# Designing a minibinder against a DUF4240 domain-containing protein

The site on this DUF4240 domain-containing protein from Pseudomonadaceae posed a mixed chemical problem. Its strands and loops carried many acidic side chains alongside aromatic and aliphatic ones, so a binder had to cover nonpolar surface without stranding charges away from water or a partner.

Target sequence: MSAKSEAFWNQLCADAGVDPQRRLAARQAVLADAKALDSCFYRADDNDPEGEELDLGDAKVLFLGPFEAPVEWDAAEREEFFGESDPSAFFNALIECEAEPGSKAFFLPEIGDFVAVMPTPDKVEMYFLHDWSDEEDGCHCVLVRADVDL

Starting design, a helical minibinder of 85 residues: RLLRIAARIVRRMLRALGLPDNPEVVAESLRESIPEVREEFRRRGGDEAEIDTPAGIAVVVNYHMDHLDRYQALFDEYAREHGLR

A model of the two together, with the target as the first chain:
Amino acid sequence: MSAKSEAFWNQLCADAGVDPQRRLAARQAVLADAKALDSCFYRADDNDPEGEELDLGDAKVLFLGPFEAPVEWDAAEREEFFGESDPSAFFNALIECEAEPGSKAFFLPEIGDFVAVMPTPDKVEMYFLHDWSDEEDGCHCVLVRADVDL
Amino acid sequence: RLLRIAARIVRRMLRALGLPDNPEVVAESLRESIPEVREEFRRRGGDEAEIDTPAGIAVVVNYHMDHLDRYQALFDEYAREHGLR
Repeated sequence: MSAKSEAFWNQLCADAGVDPQRRLAARQAVLADAKALDSCFYRADDNDPEGEELDLGDAKVLFLGPFEAPVEWDAAEREEFFGESDPSAFFNALIECEAEPGSKAFFLPEIGDFVAVMPTPDKVEMYFLHDWSDEEDGCHCVLVRADVDL
Repeated sequence: RLLRIAARIVRRMLRALGLPDNPEVVAESLRESIPEVREEFRRRGGDEAEIDTPAGIAVVVNYHMDHLDRYQALFDEYAREHGLR
């Protein structure tokens, strides 16, 4: 990682309150994981909401399994998180943008992003990014499957 | 709008498979497949008016990738018409 990329990374981790060395190791582990799937991210342009979504670029998605709501959540907390969506459509994943940190192509996930996940080179599954948090052990995301039931 | 996202996904998939990813042929292939995709969407119980959604993108992309012989035929015709090959 270049000096400029390292400075960007250190600032990003400081802003998130995580150790940059641990977080970098977590990023590298996802990018190298054979089970991580290819994906493309798209985002609505707030300045042109009726226009084309922005093509953010490539990321690796490592699925960790179905999302399970914390046992301490009450009914109101569950309704606020899941909304009208089926809870079984929610999945935990670690996601890392493939671009070099600090480059123009580098992006962080945002709630509402379209995520096209490609489990094989000839199949796509569509998701929305529902939630994310940057933790010491990675970028933890909750994805909602958007293309089921058809 | 739907076709642009679908086209970008398809082109990435074609490159991963080592196949030609001509943007004009991909766009035409997706456009010409729309009537068949609408019928498939309806057959699966979807609302045809909702084809411009993430579910619609998935159906369009996956339909294209299931019919690569059709894409190849369109590519060959395009190449002949434009002196490519």

All structures and binding effects here were computed, and only experiments could confirm them. Each design was made from, and compared with, the best so far, called the working design. Replacements always refer to the binder.

1. R12K changed the helix 1 arginine that lay against target Asp38, Cys40, Asp58 and Met118, formed salt bridges with Asp38, Asp58 and Glu98, and hydrogen-bonded to the Ser39 backbone. Predicted binding was stronger, and this became the working design. Lys12 kept the bridges to Asp58 and Glu98, while binder Arg8 gained one to Asp58. The smaller charged group may have let its neighbor share that acid.

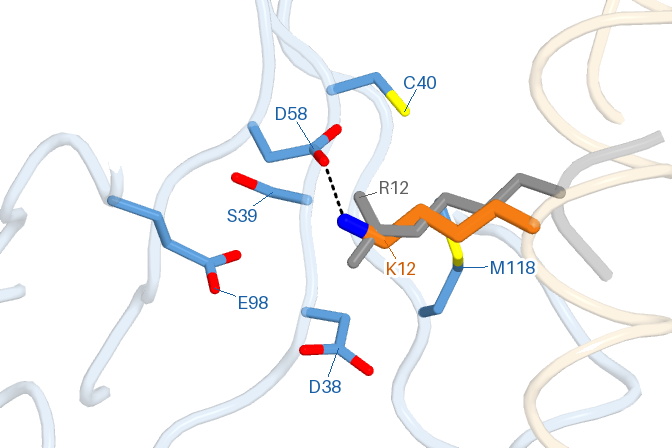
R12K near target Asp38, Asp58 and Glu98, with the old side chain gray, the new one orange and target residues blue. The close-ups each come from a single predicted structure, whose polar contacts are dashed; the text follows the consensus of the predictions, so the two can differ.

2. F41L/N62Y altered Phe41 in helix 2, which touched target Val148 and Leu150, and Asn62 in helix 4, which touched target Lys123 and hydrogen-bonded to the Val124 backbone. The pair was predicted to be severely damaging. Tyr62 retained the hydrogen bond, but Leu41 lost Val148 and binder Arg44 lost Leu150. Either looser packing or the bulky tyrosine could have been responsible.

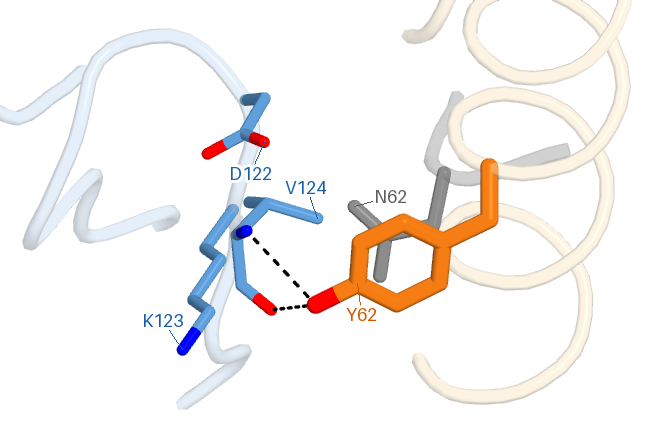
N62Y beside target Asp122, Lys123 and Val124.

3. M65L replaced a helix 4 methionine resting on target Asp122. Predicted binding was much weaker. Leucine still touched Asp122, but binder Arg8 traded its salt bridges with target Asp55 and Asp58 for one with Glu52. The branched side chain may have shifted how the whole binder sat.

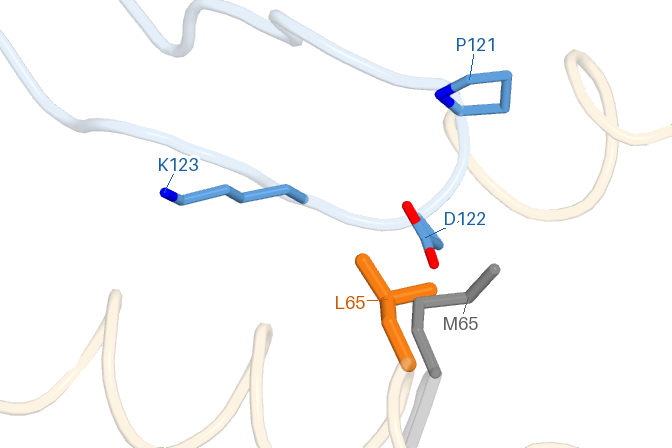
M65L beside target Pro121, Asp122 and Lys123.

4. I9V/L17Y changed two helix 1 residues: Ile9, against target Ala116 and Val124, and Leu17, against target Pro121. The combination was computed to be highly unfavorable. Val9 exchanged Ala116 for Met118, and Tyr17 added Asp122. A gap over the strand or crowding at the loop was plausible, but the two could not be separated.

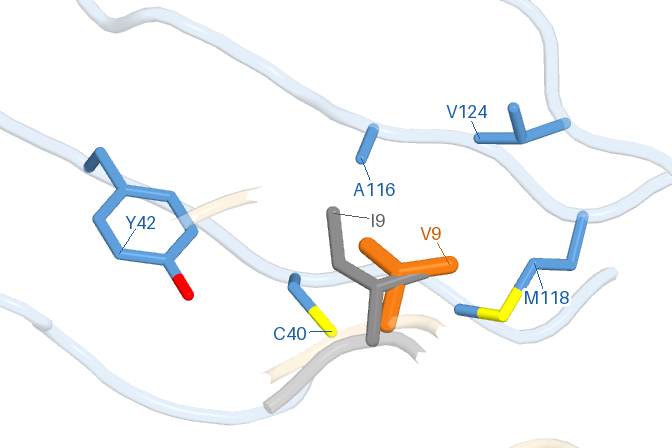
I9V near target Ala116, Met118 and Val124.

5. M13Y replaced the helix 1 methionine nestled among target Met118, Pro121, Asp122, Lys123 and Val124. It was predicted to weaken binding greatly. Tyr13 hydrogen-bonded to the target backbone at Thr120 and Lys123 but lost Val124, while binder Leu17 lost Pro121 and binder Asp66 approached the like-charged Asp122. The rigid ring probably fitted this loop less well than flexible methionine, despite the added hydrogen bonds.

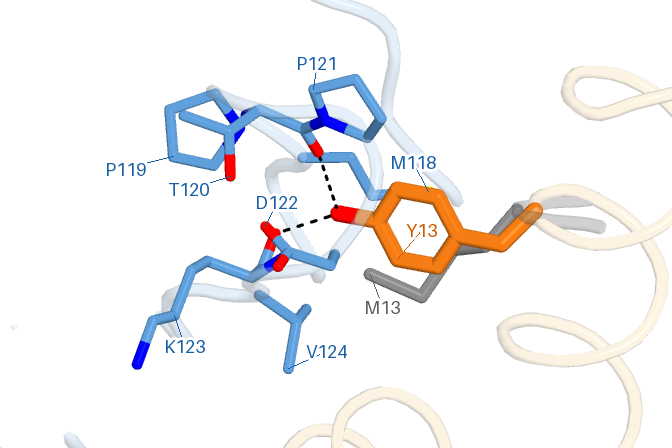
M13Y against the target segment from Met118 to Val124.

6. I5E/E40D changed Ile5 in helix 1, which lay on target Tyr42, and Glu40 in helix 2, which grazed target Leu150. The pair was predicted to be tolerated, with no clear gain, and was not kept. Asp40 made no lasting contact. Glu5 stayed on Tyr42 and hydrogen-bonded to it through its own backbone, perhaps offsetting repulsion from target Glu53.

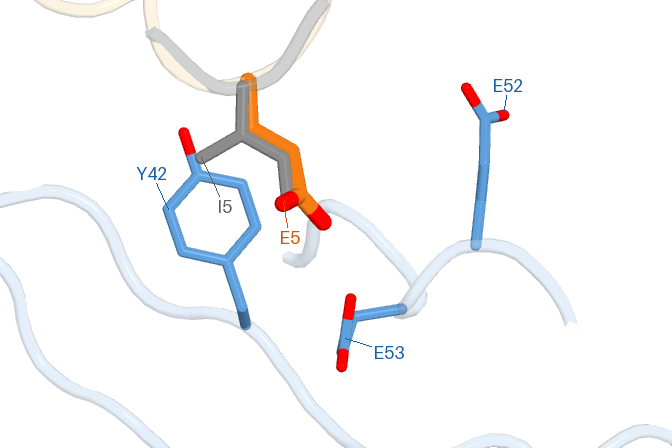
I5E near target Tyr42, Glu52 and Glu53.

7. R4N/K12T removed two positive charges from helix 1, where Arg4 paired with target Glu52 and Lys12 with target Asp58 and Glu98. Predicted binding was weaker. Asn4 hydrogen-bonded to Glu52, whereas Thr12 touched only target Met118. Losing salt bridges on so acidic a surface was the likely cost, though this design alone could not apportion it.

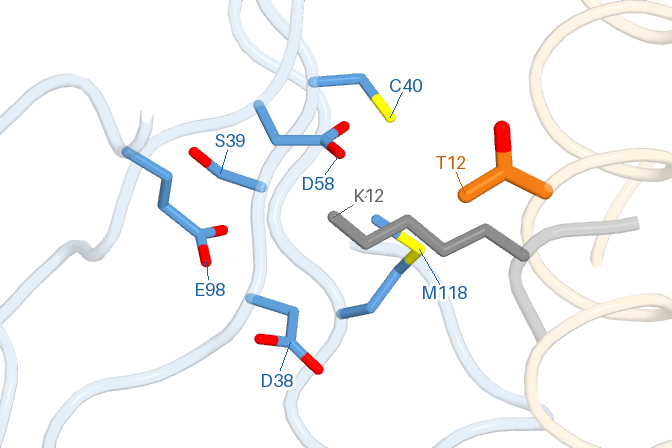
K12T near target Asp38, Asp58, Glu98 and Met118.

8. N62Y, this time alone, replaced the asparagine that contacted target Lys123 and the Val124 backbone. It was computed to be strongly unfavorable. No reliable bound arrangement emerged, so contacts could not explain the result, although the ring may have been too large. Tyrosine here could thus have accounted for the loss in design 2 without F41L.

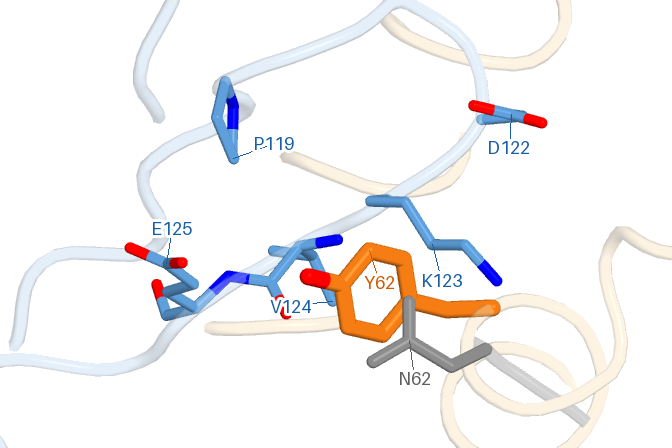
N62Y laid onto the earlier design's pose, near target Asp122, Lys123 and Val124.

9. R1K/K12N changed the N-terminal arginine, which brushed target Glu52, and the lysine that bridged target Asp58 and Glu98. Together they were predicted to weaken binding. Lys1 made only glancing contacts, Asn12 scarcely reached target Cys40, and binder Arg8 lost its bridge to Asp58. As in design 7, a short, neutral residue at position 12 seemed the likelier cause.

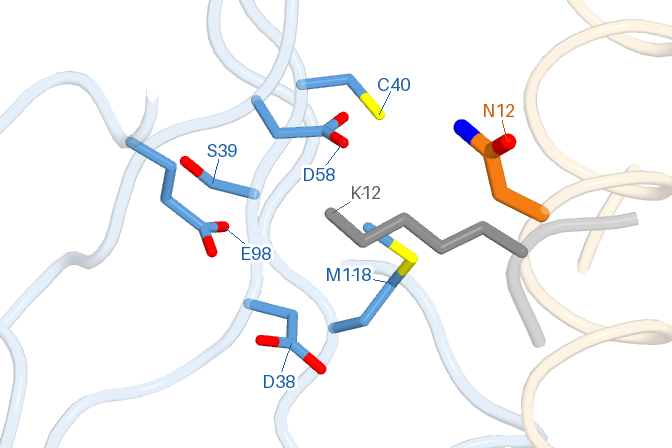
K12N near target Cys40, Asp58 and Glu98.

10. R4N alone replaced the arginine that lay against target Glu52 and paired with its charge. Predicted binding was essentially unchanged, and the working design stayed. Asn4 substituted a hydrogen bond for the salt bridge, apparently an adequate exchange. This pointed to K12T as the main liability in design 7.

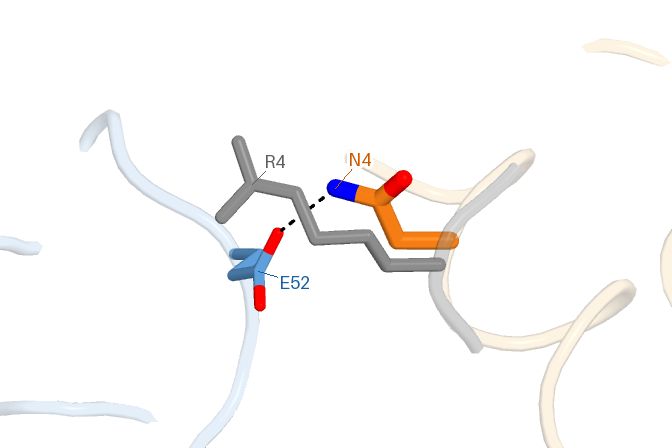
R4N beside target Glu52.

11. E40I/A55G changed Glu40, at the edge of target Leu150, and Ala55 in helix 4, which rested on target Val148. The pair was predicted to be highly advantageous and entered the working design. Ile40 packed against Leu150, while Gly55 only skimmed target Met126, Ala146 and Val148. A nonpolar partner for the leucine, more room for helix 4 to settle, or both could have supplied the gain.

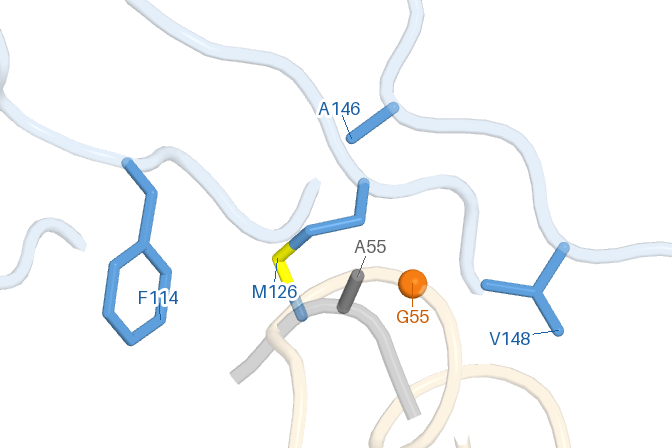
A55G near target Phe114, Met126, Ala146 and Val148.

12. G46I/Q72L replaced a loop glycine and a helix 5 glutamine, neither in sustained contact with the target. Predicted binding was stronger, and both were carried forward. Binder Ile46 and Glu50 now met target Leu150, binder Phe41 left the interface, and Leu72 remained out of contact. New packing around Leu150 was a reasonable explanation, though an indirect contribution from Leu72 was not excluded.

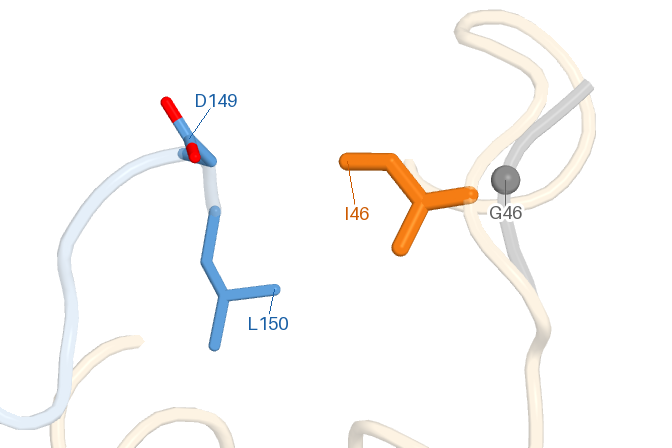
G46I beside target Asp149 and Leu150.

13. T53Y replaced a loop threonine that lightly touched target Leu150. It was computed to be neutral and was not adopted. Tyr53 found no steady partner. Binder Phe41 regained target Val148 and Leu150 as binder Glu50 lost Leu150, suggesting that this region could pack in comparable alternative ways.

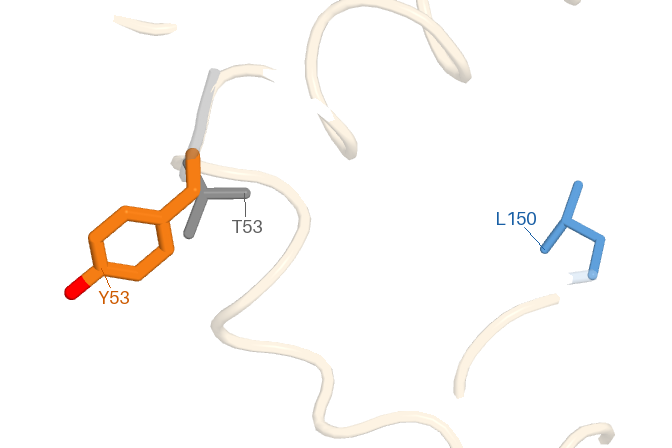
T53Y near target Leu150.

14. N22E put a negative charge on a loop position that had no persistent target contact. The replacement was predicted to be tolerated without benefit, leaving the working design unchanged. Glu22 also stayed clear, presumably too far from the target's acids to matter.

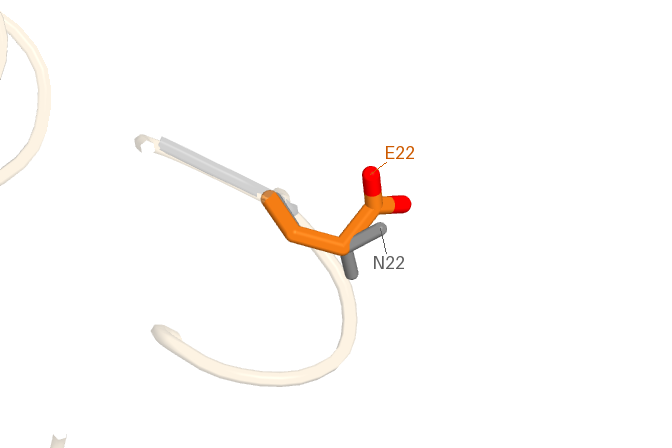
N22E, with no target residue close enough to be drawn.

15. R8L/I9M changed neighbors in helix 1: Arg8, which touched target Cys40 and bridged Asp55 and Asp58, and Ile9, which sat on target Ala116. The design was computed to be unfavorable. Met9 added target Tyr42 and Met126, but Leu8 only grazed Tyr42 and Asp55. The lost salt bridges may have outweighed the extra packing, although methionine itself might have fitted poorly.

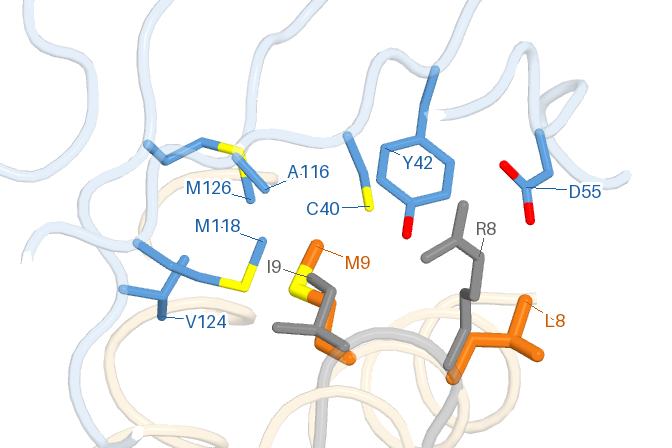
R8L/I9M near target Tyr42, Asp55, Ala116 and Met126.

16. G55S/A58V enlarged two helix 4 residues: Gly55, in faint contact with target Met126, Ala146, Asp147 and Leu150, and Ala58, which lay on Met126. Predicted binding was far weaker. Ser55 packed against Leu150 and Val58 added Asp147, while binder Glu50 lost Leu150. Extra bulk at one or both positions probably hindered the helix's close approach.

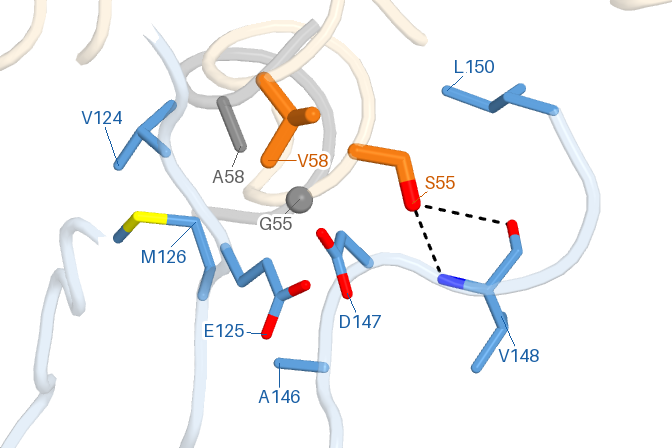
G55S/A58V near target Met126, Asp147 and Leu150.

The best design overall was design 12, carrying R12K/E40I/G46I/A55G/Q72L. Its predicted binding was far stronger than that of the starting design, and its interface was modelled with confidence.

Final sequence: RLLRIAARIVRKMLRALGLPDNPEVVAESLRESIPEVREIFRRRGIDEAEIDTPGGIAVVVNYHMDHLDRYLALFDEYAREHGLR

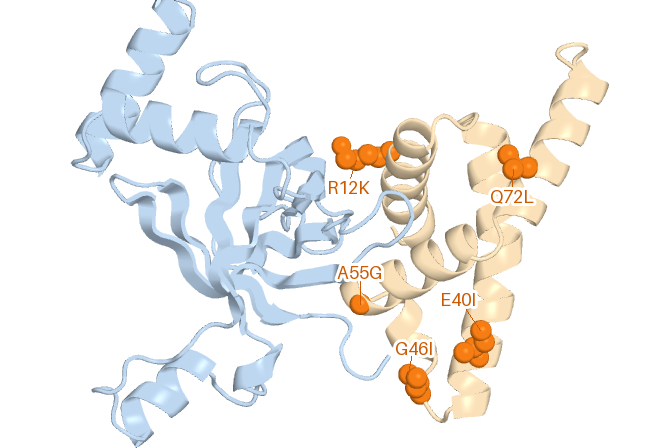
The final complex, with the target pale blue, the binder pale orange and side chains that differ from the start as orange spheres.

The predictions favored a binder that met the target's acids with long, positive side chains: Lys12, preferred to arginine, and probably Arg8, together engaging target Asp55 and Asp58. The charge at binder position 4 was dispensable. Beside these, binder Ile9, Met13 and Leu17 covered target Ala116 and the loop from Met118 to Val124, which binder Asn62 and Met65 also contacted.

On helix 4, the favored designs kept small residues, Gly55 and Ala58, near Pro54, which lay over target Phe114, Met126 and Phe128. They also carried isoleucines at binder positions 40 and 46, near target Leu150, though all these size and packing preferences came from paired replacements. The predictions argued against tyrosine at binder positions 13 or 62, leucine at 65, short neutral residues at 12, and enlarging 55 and 58 together, even where such replacements created new contacts.